Mutational analysis of a nanobody against a Clostridium sigma factor

The surface covered by the binder was a helical face, part hydrophobic and part charged, of a sigma-70 family RNA polymerase sigma factor from Clostridium. The chain studied may be one domain of that protein.

Target sequence: MSSRIKDKKIENIVSMYYADMQNAEAYESKVRYYNENKHRMKRDFTKEIQDIKEIVSEIRFKNKHLEEIINSLAPEEKKYVELKYKCKFSVTQIEDKMYIKDRSYYRIRKKILNHLDSALYLN

Starting nanobody: QVQLVESGGGLVQAGDSLRLSCAASGRAFSYYNLGWFRQAPGKERERVASITPSGGSTDYADSVKGRFTISRDNAKRTLYLQMNTLKPEDTAVYYCAASVTAFSEYWGQGTQVTVSS

Predicted starting complex, target first:
Amino acid sequence: MSSRIKDKKIENIVSMYYADMQNAEAYESKVRYYNENKHRMKRDFTKEIQDIKEIVSEIRFKNKHLEEIINSLAPEEKKYVELKYKCKFSVTQIEDKMYIKDRSYYRIRKKILNHLDSALYLN
Amino acid sequence: QVQLVESGGGLVQAGDSLRLSCAASGRAFSYYNLGWFRQAPGKERERVASITPSGGSTDYADSVKGRFTISRDNAKRTLYLQMNTLKPEDTAVYYCAASVTAFSEYWGQGTQVTVSS
């Protein structure tokens, strides 16, 4: 697999991780909404809450390994990953927010992609 | 946690229509993204169509746009693919898939669709 194709695959994996975690958070907010409003609405949301909890558990379980890898990154690498893949900022925006220039940007990017490649290889 | 069983495949003539069904088991069906995939011999499995949990958003491969329609009935826990104006190129094993993550995780056994010219 060429380095460019492998890098793109890794980037897609990380991007999908953040999409999954955002979905899990949205479902958790819905459970809070049901719990906060069940008395006012005079409804039993037990089935809905159970279904949502099952889905959230599945999302979080399937993403647990990648979550641990991301949480193990150095602080500047974790900030880069979040800005790039969660927030989807451009190169220029990331450079501004991290107070870095192109050379530092691409060095950090290469270091992170190599780290993720190595950590994901075991799967 | 869902099991999927496809049905409705068969041998048809070019130009014919066929409707595939996918029966699902498991109680959180309405929360799954669902899709139809297909795999012709010697080719990679490809996405044909997908549909969001609510049914409010659908997406199609370019090769089937305007001819195929994906739909779901959450009350019956069933996914459908209406295939119109079938072509020999549509010959493949068709798979139902479900996911709550970025990766498609649950697959049916597949149903063969063969379109003769």

The structures and binding changes reported here were computed by a prediction model rather than measured. Each trial mutated the incumbent, the best design up to that point, and was compared with it. Mutated residues all belonged to the binder's complementarity-determining loops (CDRs), and numbering is sequential along each chain.

Trial 1 combined Ala28→Leu in CDR1 with Tyr106→Leu in CDR3 and gave a predicted loss. It enlarged one hydrophobic side chain and removed a ring and hydroxyl from the other position. The model could place neither this variant nor the starting design reliably on the target, so contacts offered no explanation.

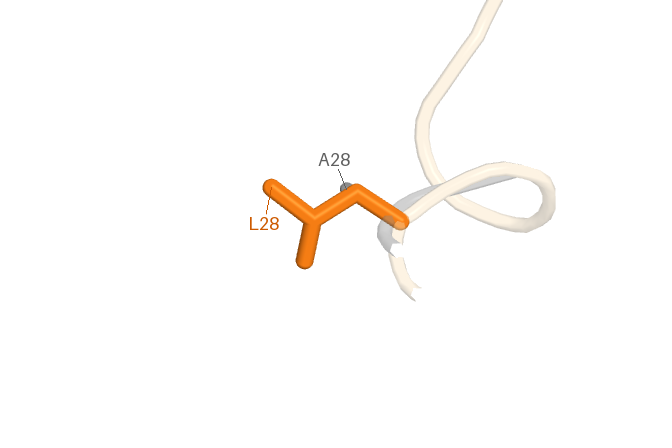
Ala28→Leu, with the old binder laid onto the new pose, in close-up colours of gray for the old side chain, orange for the new and blue for target residues, none of which is near enough to draw here. The close-ups each come from a single predicted structure, whose polar contacts are dashed; a bond that most other predictions lack is treated as absent in the text.

In trial 2, Tyr31→His in CDR1 and Ser54→Val in CDR2 came out behind in the prediction. A large ring became smaller and more polar, while a small polar residue became branched and hydrophobic. The placement remained uncertain, and the two effects could not be separated.

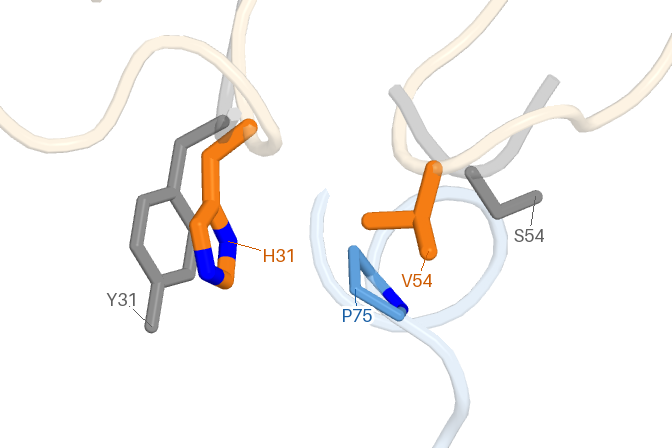
Tyr31→His and Ser54→Val, with the old binder laid onto the new pose and target Pro75 drawn.

Trial 3 paired Glu105→Ser with Tyr106→Phe and was predicted to be harmful. CDR3 gave up a negative charge and the tyrosine's hydroxyl together. Without a dependable model of the complex, the loss could be assigned to neither.

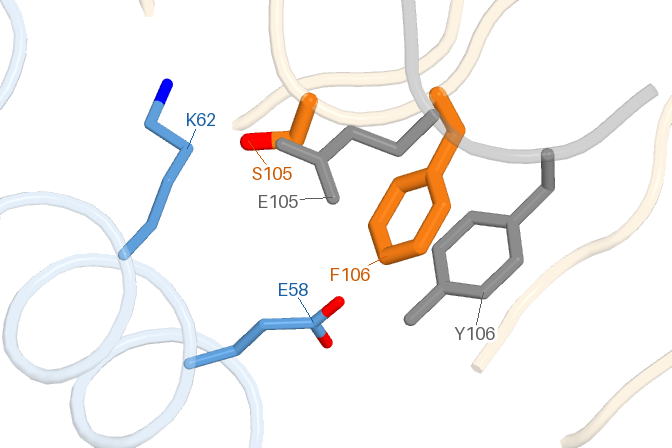
Glu105→Ser and Tyr106→Phe, shown with target Glu58 and Lys62.

Tyr106→Ala, tested alone in trial 4, made the nanobody less likely to bind, by the model. Although the pose was still unresolved, this single mutation suggested that the tyrosine supplied something a methyl group could not.

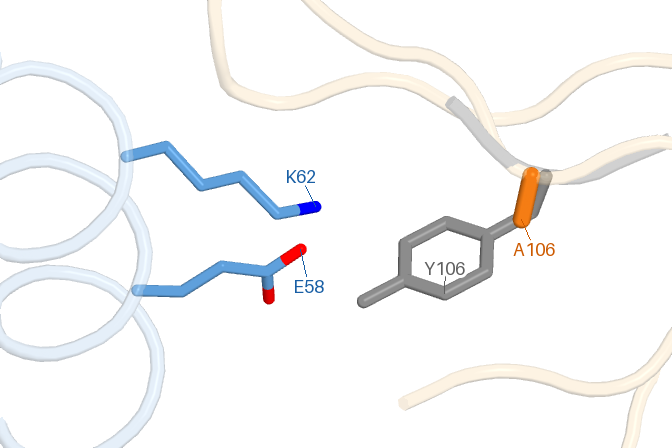
Tyr106→Ala, shown with target Glu58 and Lys62.

Trial 5 made Tyr32→Phe in CDR1, for a predicted loss. Only the hydroxyl was removed, which implied a use for that polar group, though no partner could be identified with confidence.

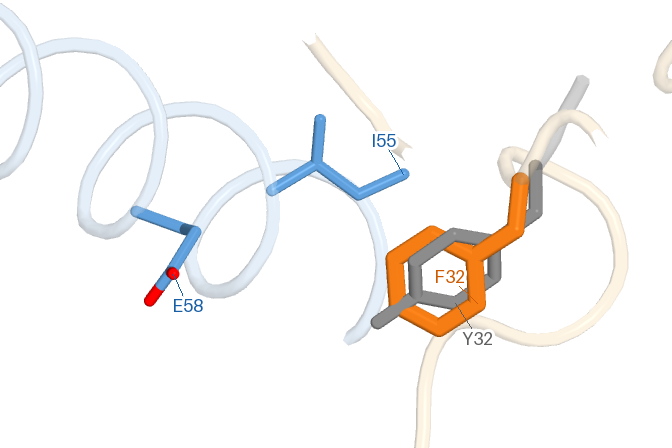
Tyr32→Phe, shown with target Ile55 and Glu58.

In trial 6, Tyr32→Met came out behind in the prediction. The placement stayed uncertain, but a flexible hydrophobic chain, like phenylalanine, appeared to be an inadequate substitute for tyrosine.

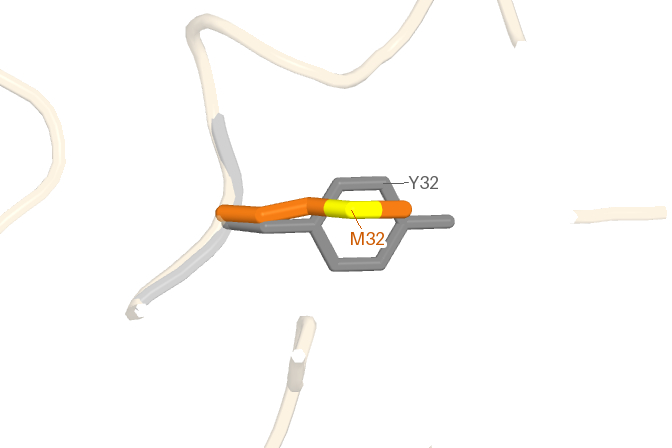
Tyr32→Met, with the old binder laid onto the new pose and no target residue near enough to draw.

Trial 7 introduced Tyr31→Phe, which was predicted to be harmful. As at the neighbouring position, the ring alone seemed insufficient. There were no trustworthy contacts to show why.

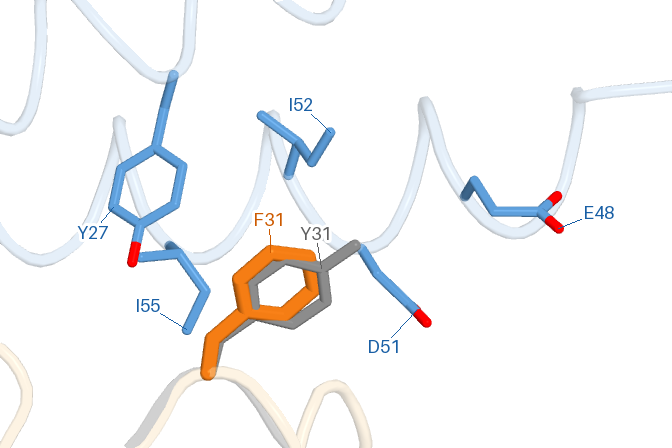
Tyr31→Phe, shown with target Tyr27, Asp51, Ile52 and Ile55.

Tyr32→Leu and Glu105→Asp together produced a predicted loss in trial 8. Position 32 again lost its hydroxyl, while position 105 kept its charge on a shorter side chain. The pose was unresolved, and neither mutation could be singled out.

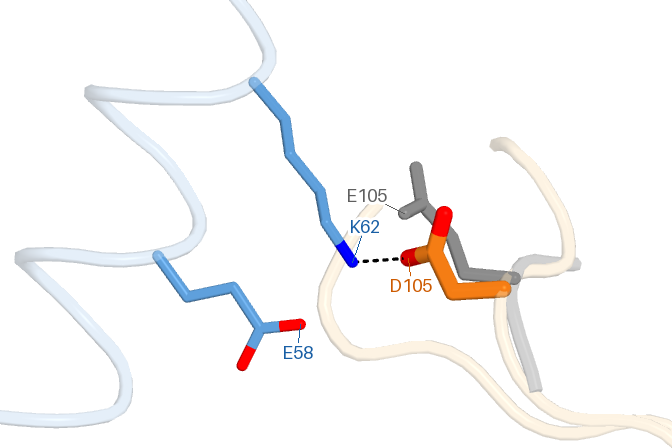
Glu105→Asp, shown with target Glu58 and Lys62.

Trial 9, Ala102→Gly in CDR3, was predicted to be harmless, leaving the result about the same. Removing the methyl group and freeing the backbone did not settle the placement, and the starting design remained the incumbent.

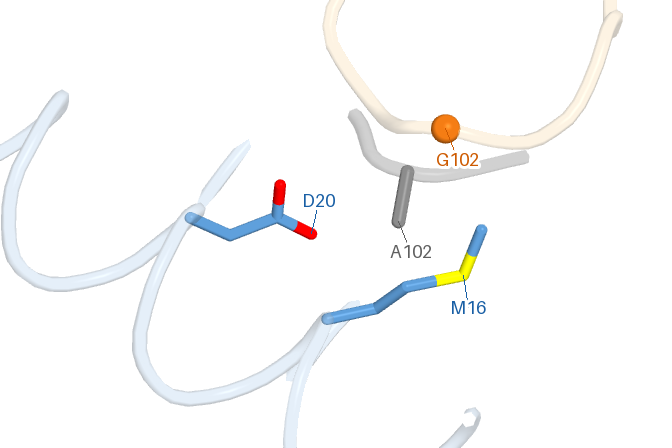
Ala102→Gly, shown with target Met16 and Asp20.

With Tyr32→Met and Tyr106→Thr, the variant in trial 10 was less likely to bind, by the model. No reliable pose emerged, but the result agreed with the earlier losses on replacing either tyrosine alone.

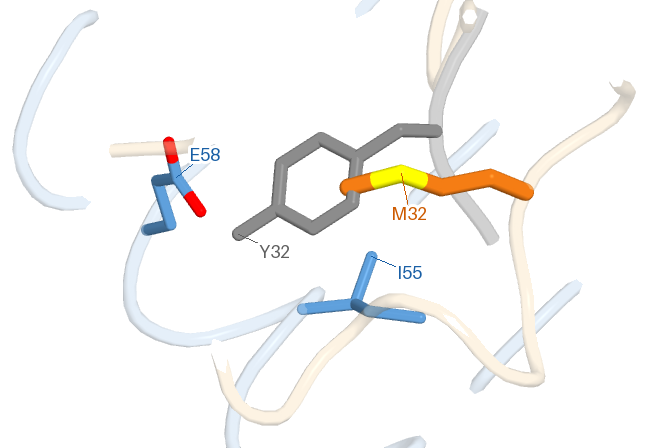
Tyr32→Met, shown with target Ile55 and Glu58.

Trial 11 tested Glu105→Ala and gave a predicted gain, making this variant the incumbent. The nanobody now adopted a defined position, with CDR1 and CDR3 against the target's helices, yet Ala105 itself made no consistent contact. The benefit may have come from removing a negative charge near a surface rich in acidic residues, including target Glu58. If so, any similar benefit from serine in trial 3 was outweighed by the accompanying mutation.

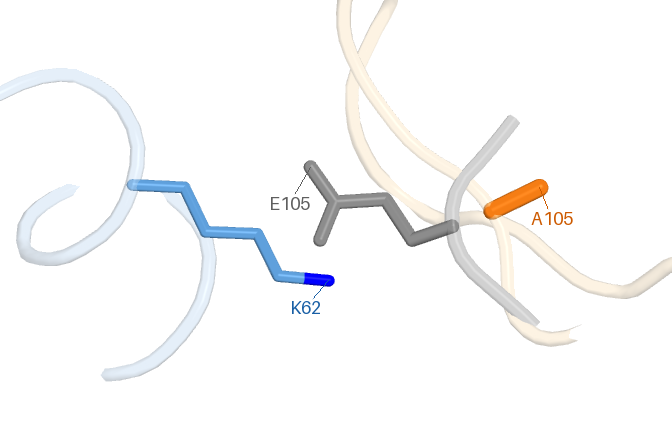
Glu105→Ala, shown with target Lys62.

In trial 12, Val100→Thr and Ser104→Arg in CDR3 caused a large predicted loss. Val100 had rested against target Ile55, Glu58 and Ile59, and Ser104 had formed a hydrogen bond with target Lys62. After the mutations, the model no longer placed the binder with confidence. Threonine may have put a hydroxyl against the two isoleucines, and arginine may have been repelled by the lysine; either could account for the result.

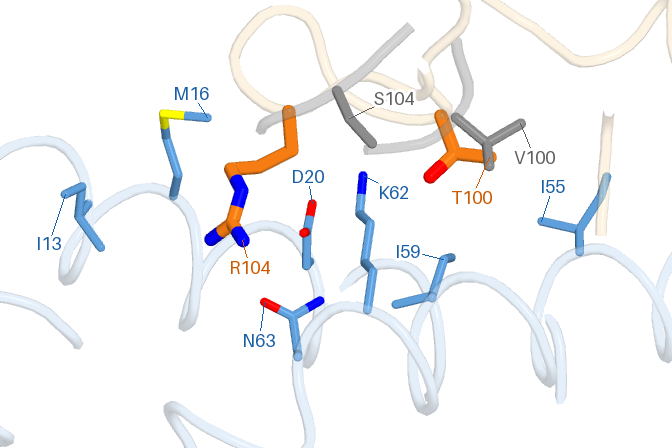
Val100→Thr and Ser104→Arg, shown with target residues including Ile55, Ile59 and Lys62.

Trial 13 combined Phe103→Met with Ser104→His and came out ahead in the prediction. Phe103 had touched target Ile13, Met16, Tyr17, Asn63 and Leu66, whereas Met103 retained only Ile13 and Met16. His104 lay against target Lys62 in place of the serine's hydrogen bond, and binder Thr101 gained contact with target Asp20. A flexible methionine may have let the loop seat differently, but the contacts did not clearly explain the gain. Both mutations were carried forward.

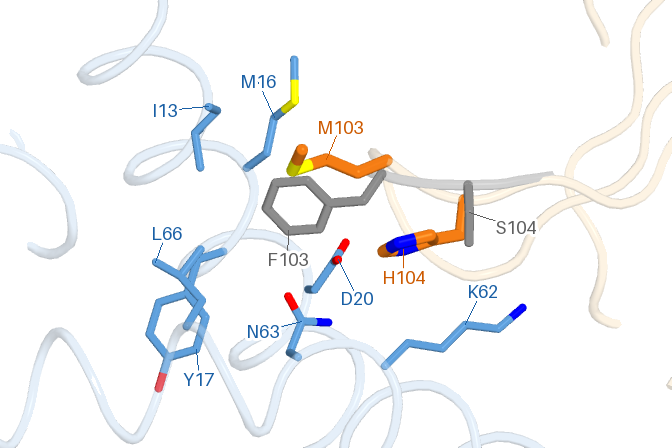
Phe103→Met and Ser104→His, shown with target residues including Ile13, Met16, Tyr17 and Lys62.

Tyr31→His and Tyr32→His, made together in trial 14, left the nanobody far less likely to bind, by the model. In the incumbent, Tyr31 nestled against target Tyr27, Asp51, Ile52 and Ile55, while Tyr32 touched Ile55 and formed a hydrogen bond with Glu58. With two histidines, the pose became uncertain. The smaller, more polar rings probably covered the isoleucines less well. The Glu58 bond also suggested a reason for the earlier losses with phenylalanine and methionine at position 32, since neither has a side-chain donor.

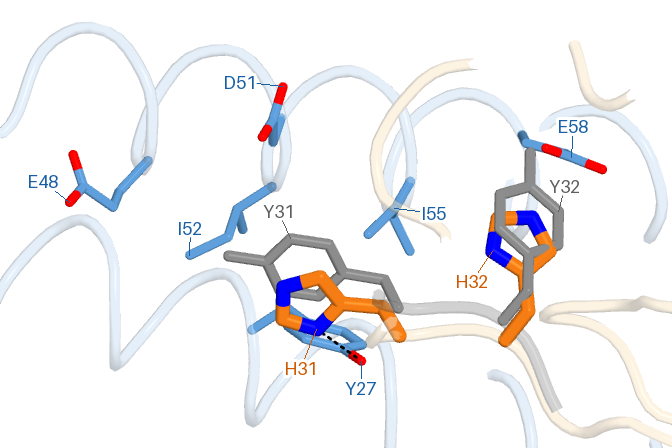
Tyr31→His and Tyr32→His, shown with target residues including Tyr27, Ile52, Ile55 and Glu58.

Trial 15 introduced His104→Thr and Ala105→Glu and fell far behind in the prediction. The histidine's contact with target Lys62 disappeared, and neither new residue engaged the target consistently. Restoring the glutamate reversed the mutation of trial 11, so an unfavourable charge was a plausible cause, although the shorter side chain at 104 could also have contributed.

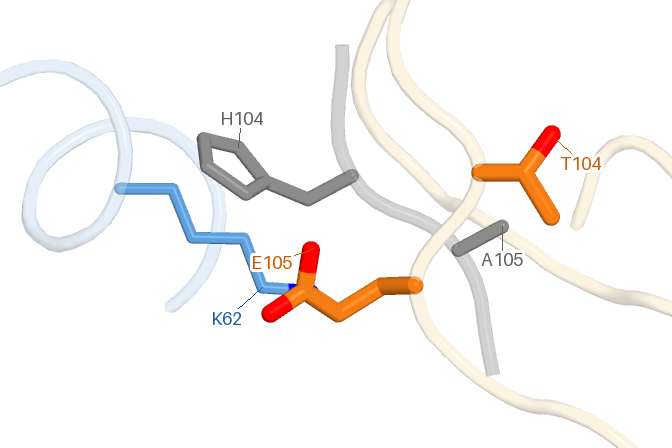
His104→Thr and Ala105→Glu, shown with target Lys62.

In trial 16, the CDR1 pair Arg27→Ile and Tyr31→His was predicted to be harmful. Binder Arg27 had formed salt bridges with target Asp51 and Glu54 and touched Gln50, despite lying near the like-charged Lys47. Ile27 kept none of these contacts. His31 formed a hydrogen bond with target Tyr27 and still met Ile55, but lost Asp51 and Ile52, and binder Tyr32 lost its bond to target Glu58. The new bond apparently did not make up for the missing charge pairing and packing.

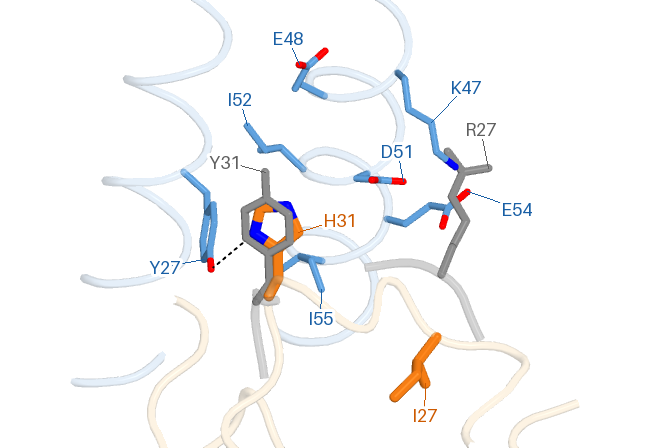
Arg27→Ile and Tyr31→His, shown with target residues including Tyr27, Asp51, Glu54 and Ile55.

Trial 17 paired Thr101→Ser with Ala102→Asn in CDR3, for a predicted gain. Thr101 had rested against target Asp20, Ile59 and Lys62; Ser101 gave up Ile59, kept Lys62 and formed a hydrogen bond with Asp20. Ala102 had touched target Met16 and bonded to Asp20 through its backbone. Asn102 preserved both interactions, packed against Asp20, and added hydrogen bonds to Asp20 and the backbone of Met16. Binder Met103 also gained contact with target Tyr17 and Lys62. Small hydrogen-bond donors appeared to suit the aspartate, although neither mutation was tested alone. Both were kept.

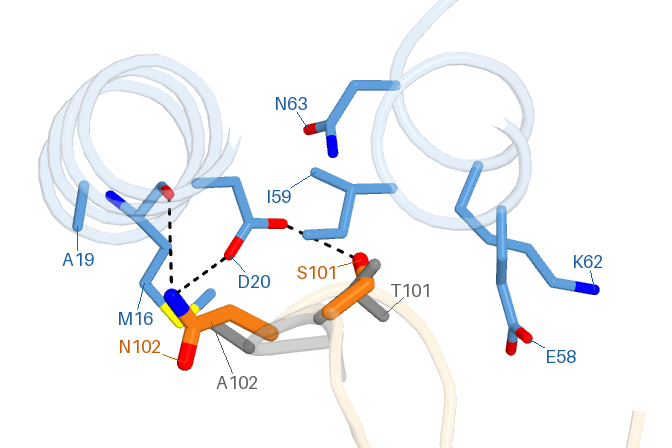
Thr101→Ser and Ala102→Asn, shown with target residues including Met16, Asp20, Ile59 and Lys62.

This variant was the best overall. It had a confidently modelled interface and came out far ahead of the starting design in the prediction. Its mutations all lay in CDR3: Thr101→Ser, Ala102→Asn, Phe103→Met, Ser104→His and Glu105→Ala.

Final nanobody: QVQLVESGGGLVQAGDSLRLSCAASGRAFSYYNLGWFRQAPGKERERVASITPSGGSTDYADSVKGRFTISRDNAKRTLYLQMNTLKPEDTAVYYCAASVSNMHAYWGQGTQVTVSS

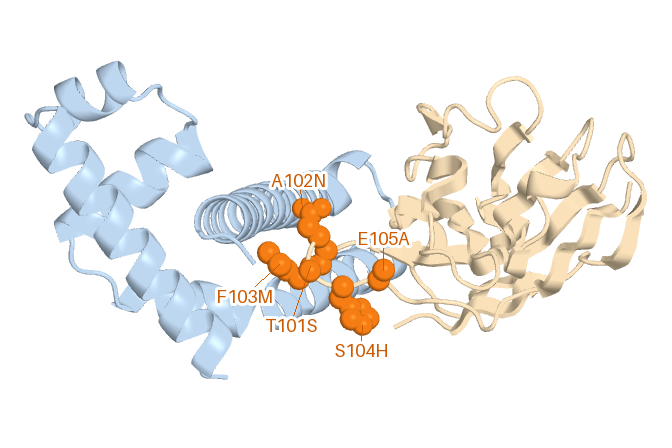
The whole final complex, with the target in pale blue, the binder in pale orange and side chains that differ from the start as orange spheres.

Taken together, the predictions favoured covering the target's hydrophobic residues while giving its acidic ones polar partners. In CDR1, this meant a positive Arg27 paired with target Asp51, and tyrosines at 31 and 32 against target Ile55, with Ala28 alongside. In CDR3, it meant a hydrophobic Val100 against target Ile55 and Ile59, small donors at 101 and 102 for Asp20, a flexible hydrophobic residue at 103 for Ile13, Met16 and Tyr17, and histidine at 104 beside Lys62. Binder Tyr106 touched and hydrogen-bonded to target Glu58 in the final model, and position 105 did best as a small, neutral alanine. The predictions argued against glutamate at 105 and against replacing the tyrosines at 31, 32 or 106. On the weaker evidence of paired mutations, they also disfavoured removing the charge at 27, adding polarity at 100, or placing arginine at 104 near target Lys62.